Biochemist: What is the target, and where does the binder sit on it?

Structural biologist: It is a DUF488 domain-containing protein from Methanobacteriaceae, possibly just one domain of it. The binder, a nanobody, sits on a largely helical surface that mixes hydrophobic and charged side chains. The structures and the effects on binding are all computed predictions, not measurements.

Biochemist: The target sequence is: MTRKVFTIGHSNHPFSRFMELIQKQGVQMVVDVRTRPYSKYTPYFSKKPLEEGLKEYHLEYVYLGKKMGGKPDDPRFYHDGELLYHLIEDDAKYQEGLIQLLELAGDNQVVVMCSEEDPFHCHRHHLISQSLLKHGFSITHIRGNGDLEKVRSDYQARLF

The starting nanobody is: QVQLQESGGGLVQAGGSLRLSCAASGRDNSSKIYGWFRKAPGKEREFVAAILIKRARIYYADSVKGRFAFSRDNAKNTVYLQMNSLKPEDTAVYYCVARPNLNWRSSRSDFEFYWGQGTQVTVSS

Co-folded model of the target and the binder:
């Protein structure tokens, strides 16, 4: 039994390109983990237009950014202005969101979505993907050029 | 809609064991997730363990893995947390939580996790 999760950053892609990228992988559900699910310059990626656009392709939309967002307002997650992901991972609100994501990903082929195209500058790699690895999921980043990048643990990456 | 009643807390010596129980009542007999969180003095609430009912998957916080065991009695609509090898750091109020069976496709889902009143666990050194 393969438990797979994909991730994607919507970037400034045309909506058609975004759909092409995720449909290749047989995705059933987009899980939005943006703290602010709004895009000024690509408004079709804002929460409501995005949900409506996905519905036309029979894809489900779930928003988990309130609990799992990468830019929390609470200053206790920051040290000298730097966000520390391990502090978010320990937080009860994040863990509630993670438990919900684990349920969704166990039942559906899921893509976790944020804004940033480069996963290595985003909480989708350093926080959410790392949590999912701990719980036995295989995670693959869908890159804007169509490449697929399998996720490795940050701990193992640090040892390189 | 779901009411949760914890029991089984108390005072125990380091190295000892306690078993917490959480009885769920109310109209929702089909919660998909049960869990335990705890709050120690001067700390934020933290995750302890959860069970995802549909696939019977149990997840533990790293700090309790191997020492705590989560279980469920379907017939009694009750979940348990067996806490072994207790340490003073485990001293906290323990909360049972549940998320009822939600239609995640519904934009009208108002349901968050339901929280019990909590039960005190004190581990003396």
């Amino acid at each position: 039994m393969t438990r797979k999760v994909f991730t994607i950053g919507h970037s400034n892609h045309p909506f058609s390109r975004f759909m092409e990228l995720i449909q290749k992988q047989g995705v059933q559900m987009v899980v939005d983990v943006r703290t602010r699910p709004y895009s000024k310059y690509t408004p079709y990626f804002s929460k409501k237009p995005l949900e409506e656009g996905l519905k036309e392709y029979h894809l489900e939309y779930v928003y988990l950014g309130k609990k799992m967002g990468g830019k929390p307002d609470d200053p206790r997650f920051y040290h000298d202005g730097e966000l520390l992901y391990h502090l978010i991972e320990d937080d009860a609100k994040y863990q509630e969101g993670l438990i919900q994501l684990l349920e969704l990903a166990g039942d559906n082929q899921v893509v976790v979505m944020c804004s940033e195209e480069d996963p290595f500058h985003c909480h989708r790699h350093h926080l959410i993907s790392q949590s999912l690895l701990k719980h036995g999921f295989s995670i693959t980043h869908i890159r804007g050029n169509g490449d697929l990048e399998k996720v490795r643990s940050d701990y193992q990456a640090r040892l390189f | 809609q779901v009411q949760l009643q914890e029991s089984g807390g108390g005072l125990v010596q380091a190295g000892g064991s306690l078993r917490l129980s959480c009885a769920a009542s109310g109209r929702d007999n089909s919660s998909k997730i049960y869990g335990w969180f705890r709050k120690a003095p001067g700390k934020e609430r933290e995750f302890v363990a959860a069970i995802l009912i549909k696939r019977a998957r149990i997840y533990y916080a790293d700090s309790v893995k191997g020492r705590f065991a989560f279980s469920r009695d379907n017939a009694k609509n009750t979940v348990y947390l067996q806490m072994n090898s207790l340490k003073p750091e485990d001293t906290a109020v323990y909360y049972c939580v549940a998320r009822p069976n939600l239609n995640w496709r519904s934009s009208r889902s108002d349901f968050e996790f339901y929280w019990g009143q909590g039960t005190q666990v004190t581990v003396s050194s």

How do they meet?

Structural biologist: Mainly along a target helix carrying Glu96, Ile99, Leu102 and Glu103. The nanobody's Ile33, Phe47 and Ala50 gather around Ile99, while its CDR2 and CDR3 loops cover the neighboring surface. Numbering is sequential along each chain and follows no antibody scheme.

Biochemist: Take the best design so far as the parent each time. What does glutamate in place of the binder's Arg105 do?

Structural biologist: It is predicted to impair binding. Arg105, in CDR3, only grazes the target's Glu60, and glutamate makes no lasting contact. Reversing the charge beside an acidic residue probably turns a weak attraction into repulsion.

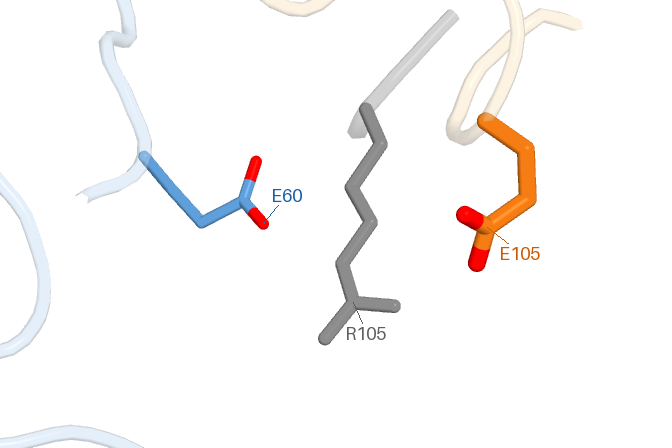
Glutamate in place of Arg105 near the target's Glu60, with the old side chain gray, the new one orange and target residues blue. These views use one predicted model apiece and draw its polar contacts as dashes; the text goes by what most predictions agree on, which may be fewer bonds.

Biochemist: What about serine in place of Tyr59, with methionine in place of Trp104?

Structural biologist: That variant ranks far lower, and no reliable binding arrangement emerges. Tyr59, in CDR2, rests against the target's Leu102 and His135, whereas Trp104, in CDR3, has no steady contact in this parent. Losing the tyrosine ring is the likelier cause, though the mutations come together.

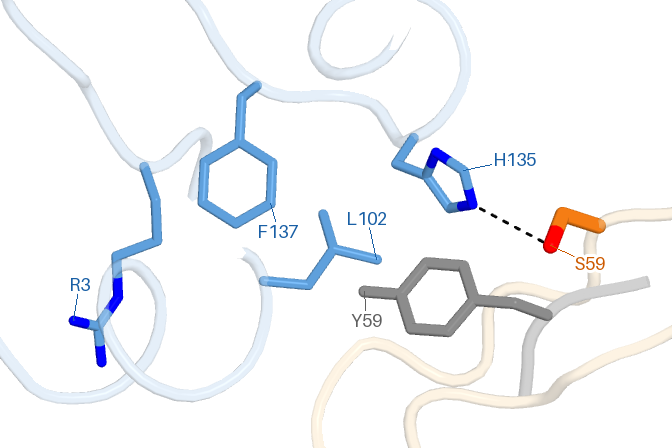
Serine in place of Tyr59, with the target's Arg3, Leu102, His135 and Phe137.

Biochemist: And lysine in place of Arg57, with phenylalanine in place of Tyr59?

Structural biologist: Predicted binding is essentially unchanged, so the parent stays. Phenylalanine keeps the contacts with the target's Leu102 and His135, suggesting that the ring matters more than the hydroxyl. Arg57, also in CDR2, touches the target's Arg3 despite their like charges, and lysine gives up that contact. Nearby, the binder's Arg55 loses its salt bridge to the target's Asp107 and settles against Gly106.

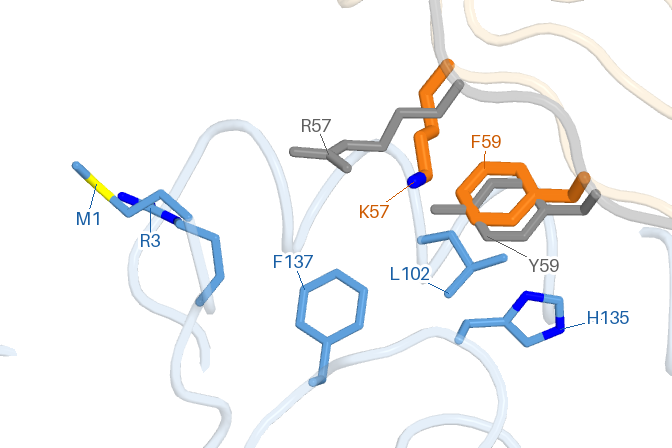
Phenylalanine in place of Tyr59 and lysine in place of Arg57, with the target's Arg3, Leu102, His135 and Phe137.

Biochemist: How does methionine in place of Leu52 fare?

Structural biologist: Predicted binding is much weaker. Leu52, in CDR2, lies against the target's Leu102 and Glu103, and with methionine the nanobody cannot be placed with confidence. Both side chains are hydrophobic, so I infer that shape matters, with compact, branched leucine fitting better than a longer, flexible chain.

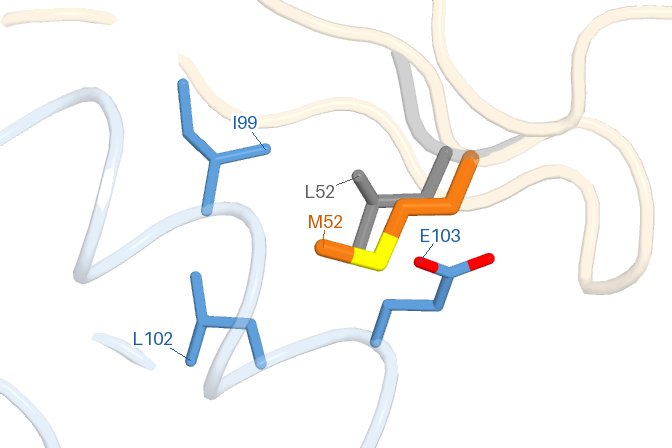
Methionine in place of Leu52, with the target's Ile99, Leu102 and Glu103.

Biochemist: And serine in place of Leu52?

Structural biologist: This is predicted to weaken binding greatly, again leaving the complex uncertain. Small, polar serine presumably cannot cover the target's Leu102 and the nonpolar stem of Glu103 as leucine does.

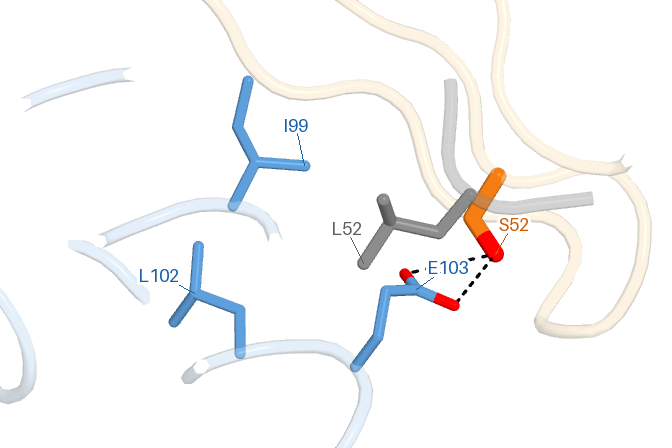
Serine in place of Leu52, with the target's Ile99, Leu102 and Glu103.

Biochemist: What happens with glutamate in place of Tyr59 and leucine in place of Phe113?

Structural biologist: The variant ranks far lower and has no dependable pose. It removes both the ring beside the target's Leu102 and His135 and the CDR3 ring lying over the target's Glu96. A charge would be a poor partner for Leu102, but either mutation could be responsible.

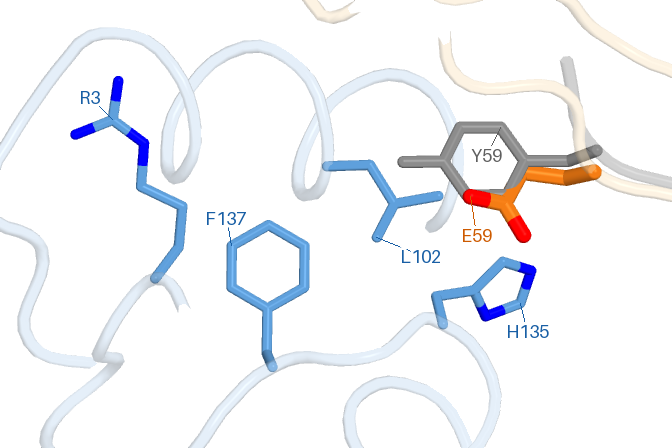
Glutamate in place of Tyr59, with the target's Arg3, Leu102, His135 and Phe137.

Biochemist: How about serine in place of Arg55, with tyrosine in place of Ser109?

Structural biologist: Predicted binding is improved, and this becomes the parent. In CDR3, Ser109 has no steady contact, whereas tyrosine reaches the target's Val62. In CDR2, serine gives up Arg55's salt bridge to the target's Asp107 and its hydrogen bond to the backbone of Gly106. The new hydrophobic contact plausibly outweighs those losses, although neither mutation is assessed alone.

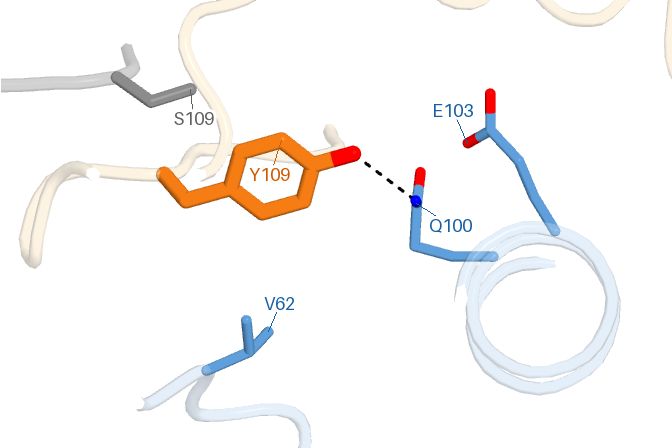
Tyrosine in place of Ser109, with the old binder laid onto the new pose and the target's Val62, Gln100 and Glu103.

Biochemist: From that parent, what of asparagine in place of Tyr59 and tyrosine in place of Arg99?

Structural biologist: Together they are predicted to impair binding severely, and the nanobody's position becomes unclear. Asparagine lacks the ring that meets the target's Leu102 and His135. Arg99, in CDR3, touches the target's Gln100 and forms a salt bridge with Glu103, which uncharged tyrosine cannot reproduce. Both losses may contribute.

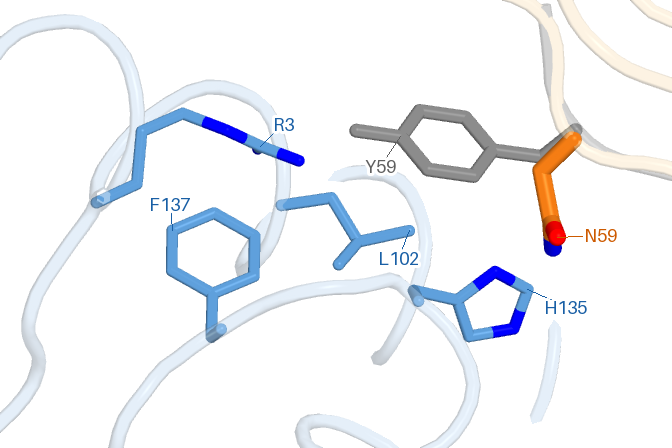
Asparagine in place of Tyr59, laid onto the parent's pose, with the target's Arg3, Leu102, His135 and Phe137.

Biochemist: And tyrosine in place of Leu52, with glycine in place of Phe111?

Structural biologist: Predicted binding is greatly reduced. Tyr52 still touches the target's Glu103 but loses Leu102, and the neighboring binder residue Lys54 loses its salt bridge to Asp107. The binder's Phe37 also leaves Glu96. In CDR3, glycine trades Phe111's contact with the target's Gln100 for a backbone hydrogen bond to Lys67, and Tyr109 gains a hydrogen bond to Glu103. The bulky ring may displace CDR2, though glycine could also loosen CDR3.

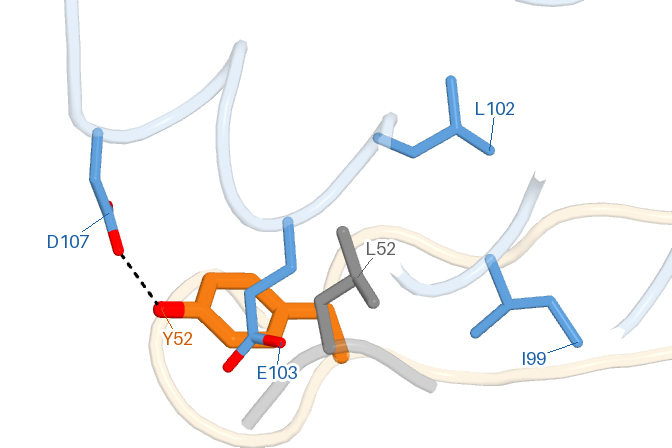
Tyrosine in place of Leu52, with the target's Ile99, Leu102, Glu103 and Asp107.

Biochemist: What follows from tyrosine in place of Arg105 and proline in place of Phe113?

Structural biologist: The variant ranks far lower, without a trustworthy pose. In this parent, Arg105 forms a salt bridge with the target's Glu60, and Phe113 still covers Glu96. The mutations remove both the charge and the ring, and proline may distort the loop too, so the cause cannot be assigned.

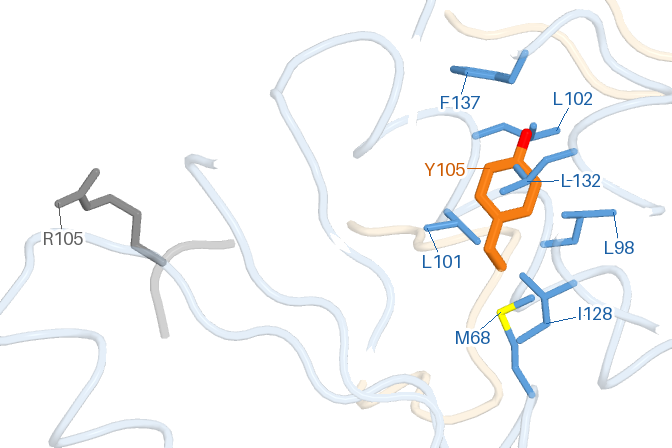
Tyrosine in place of Arg105, laid onto the parent's pose, with target residues including Leu98, Leu101, Leu102 and Phe137.

Biochemist: What about just serine in place of Phe113?

Structural biologist: Predicted binding is much weaker, and the complex is poorly defined. Here the effect does belong to position 113. Serine probably offers too little surface to replace the ring against the target's Glu96, and the ring may also support CDR3's shape.

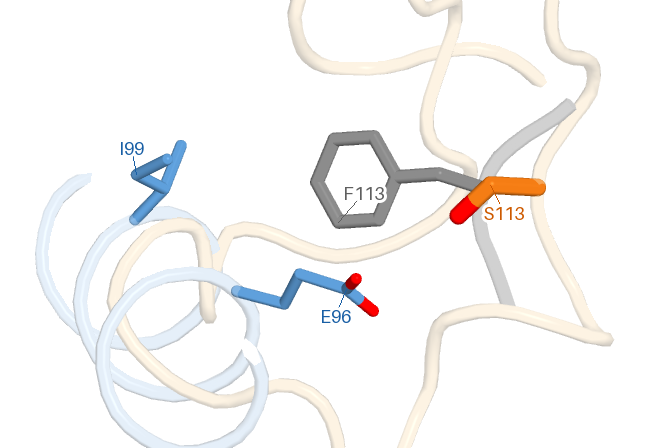
Serine in place of Phe113, laid onto the parent's pose, with the target's Glu96 and Ile99.

Biochemist: And glutamine in place of Arg57, with glycine in place of Tyr59?

Structural biologist: That pair is predicted to weaken binding sharply, with no convincing placement. Glutamine removes the like charge beside the target's Arg3, but glycine leaves no side chain for Leu102 and His135. Every variant lacking a ring at 59 ranks far lower, which implicates the ring, although each carries another mutation.

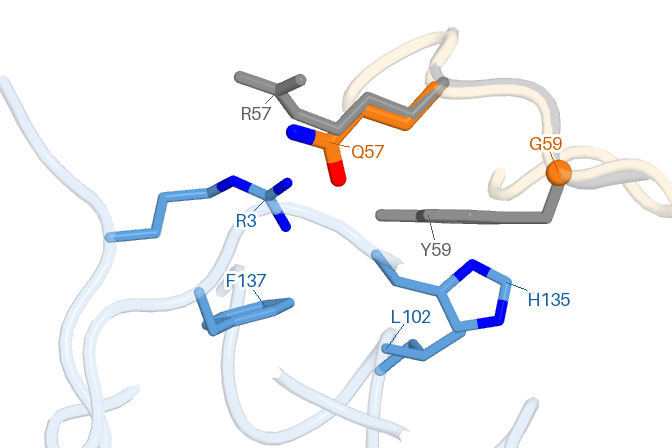
Glutamine in place of Arg57 and glycine in place of Tyr59, laid onto the parent's pose, with the target's Arg3, Leu102, His135 and Phe137.

Biochemist: What does arginine in place of Ser107 do, with alanine in place of Glu112?

Structural biologist: Predicted binding is greatly reduced. Both positions are in CDR3. Ser107 only brushes the target's Glu51, and arginine makes a salt bridge with it, while alanine removes Glu112's like charge near the target's Glu96. Both changes look favorable, so the contacts do not explain the result.

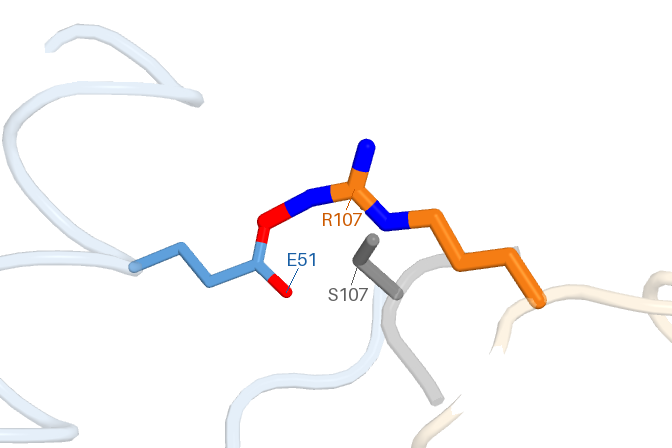
Arginine in place of Ser107, with the old binder laid onto the new pose and the target's Glu51.

Biochemist: How does alanine in place of Phe111 fare?

Structural biologist: It is predicted to strengthen binding and becomes the parent. The ring's contact with the target's Gln100 gives way to a backbone hydrogen bond to Lys67. The binder's Trp104 now meets the target's Leu104, Tyr109 reaches Leu64, and Phe113 gains a backbone hydrogen bond to Glu96. Framework residues Phe37 and Glu44 lose their contacts with the target's Glu96 and Arg76, respectively.

The smaller side chain seems to let CDR3 settle closer. Glycine makes the same bond to Lys67, so that variant's much lower rank may reflect the accompanying Tyr52 or glycine's extra flexibility.

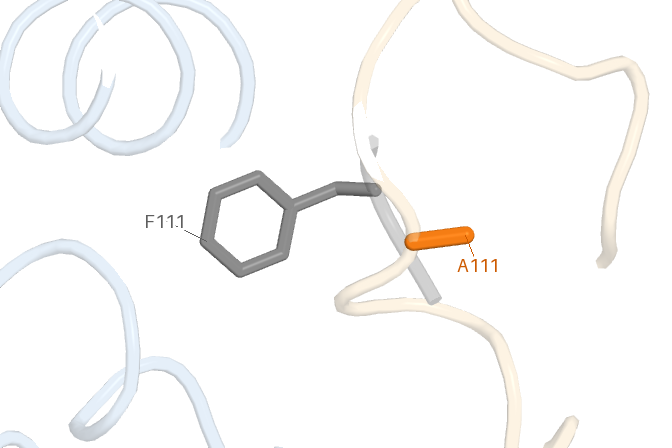
Alanine in place of Phe111, with the old binder laid onto the new pose and no target residue close enough to be drawn.

Biochemist: On that parent, what about tyrosine in place of Asn101 and tryptophan in place of Phe113?

Structural biologist: The variant ranks lower. Position 101, in CDR3, makes no steady contact either way. Tryptophan keeps Phe113's contacts with the target's Glu96 and Gln100, adds Ile99 and hydrogen-bonds to Gln100, but the backbone hydrogen bond to Glu96 disappears. The larger ring may shift the backbone, though an indirect effect of Tyr101 is possible.

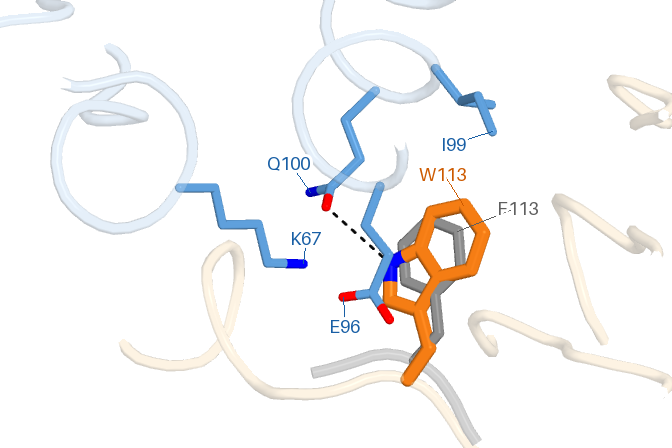
Tryptophan in place of Phe113, with the target's Lys67, Glu96, Ile99 and Gln100.

Biochemist: And isoleucine in place of Leu52, with tyrosine in place of Asn101?

Structural biologist: Predicted binding is about the same, and the parent is kept. Isoleucine retains the target's Glu103 but loses Leu102, while Tyr101 again stays clear. The binder's Arg99 loses its salt bridge to Glu103 and approaches the like-charged Lys67; Tyr109 leaves Gln100, and Phe113 gains Ile99. A compact, branched side chain appears tolerable at 52. Tyr101 also seems tolerated, which points tentatively to tryptophan as the previous variant's problem.

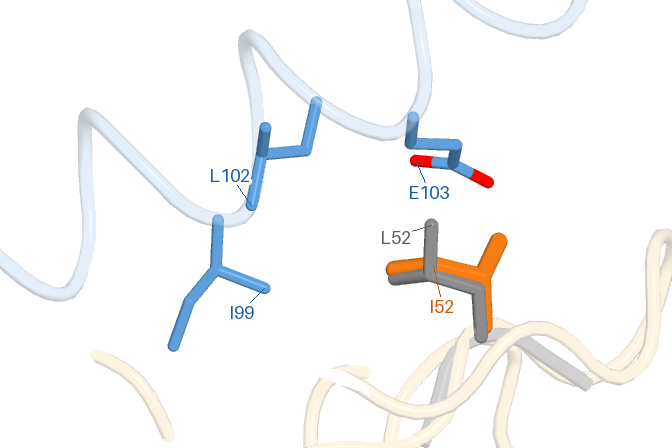
Isoleucine in place of Leu52, with the target's Ile99, Leu102 and Glu103.

Biochemist: Which design is best overall?

Structural biologist: The one with serine in place of Arg55, tyrosine in place of Ser109 and alanine in place of Phe111. It ranks far higher than the start, with a confidently predicted interface.

Its sequence is: QVQLQESGGGLVQAGGSLRLSCAASGRDNSSKIYGWFRKAPGKEREFVAAILIKSARIYYADSVKGRFAFSRDNAKNTVYLQMNSLKPEDTAVYYCVARPNLNWRSSRYDAEFYWGQGTQVTVSS

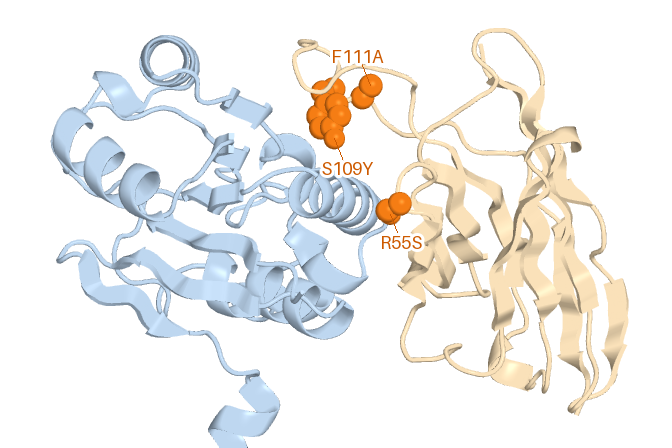
The final complex, with the target pale blue, the binder pale orange and side chains that differ from the start as orange spheres.

Biochemist: So what does this target want from a binder?

Structural biologist: The predictions favor a closely fitted hydrophobic surface. The binder's Ile33, Phe37, Phe47 and Ala50 surround the target's Ile99, though none is varied here. Beside the target's Leu102, position 52 suits leucine or isoleucine, and 59 appears to need an aromatic ring. In CDR3, the predictions favor phenylalanine at 113 over the target's Glu96, alanine at 111, and the rings of Trp104 and Tyr109 against the target's Val62 and Leu104. The binder's Lys54, Arg99 and Arg105 pair with the target's Asp107, Glu103 and Glu60, respectively, while Arg55 appears dispensable.

The predictions argue against acid at 105, methionine, serine or probably tyrosine at 52, losing the ring at 59, and replacing Phe113. An added salt bridge or a larger side chain does not by itself mean stronger predicted binding.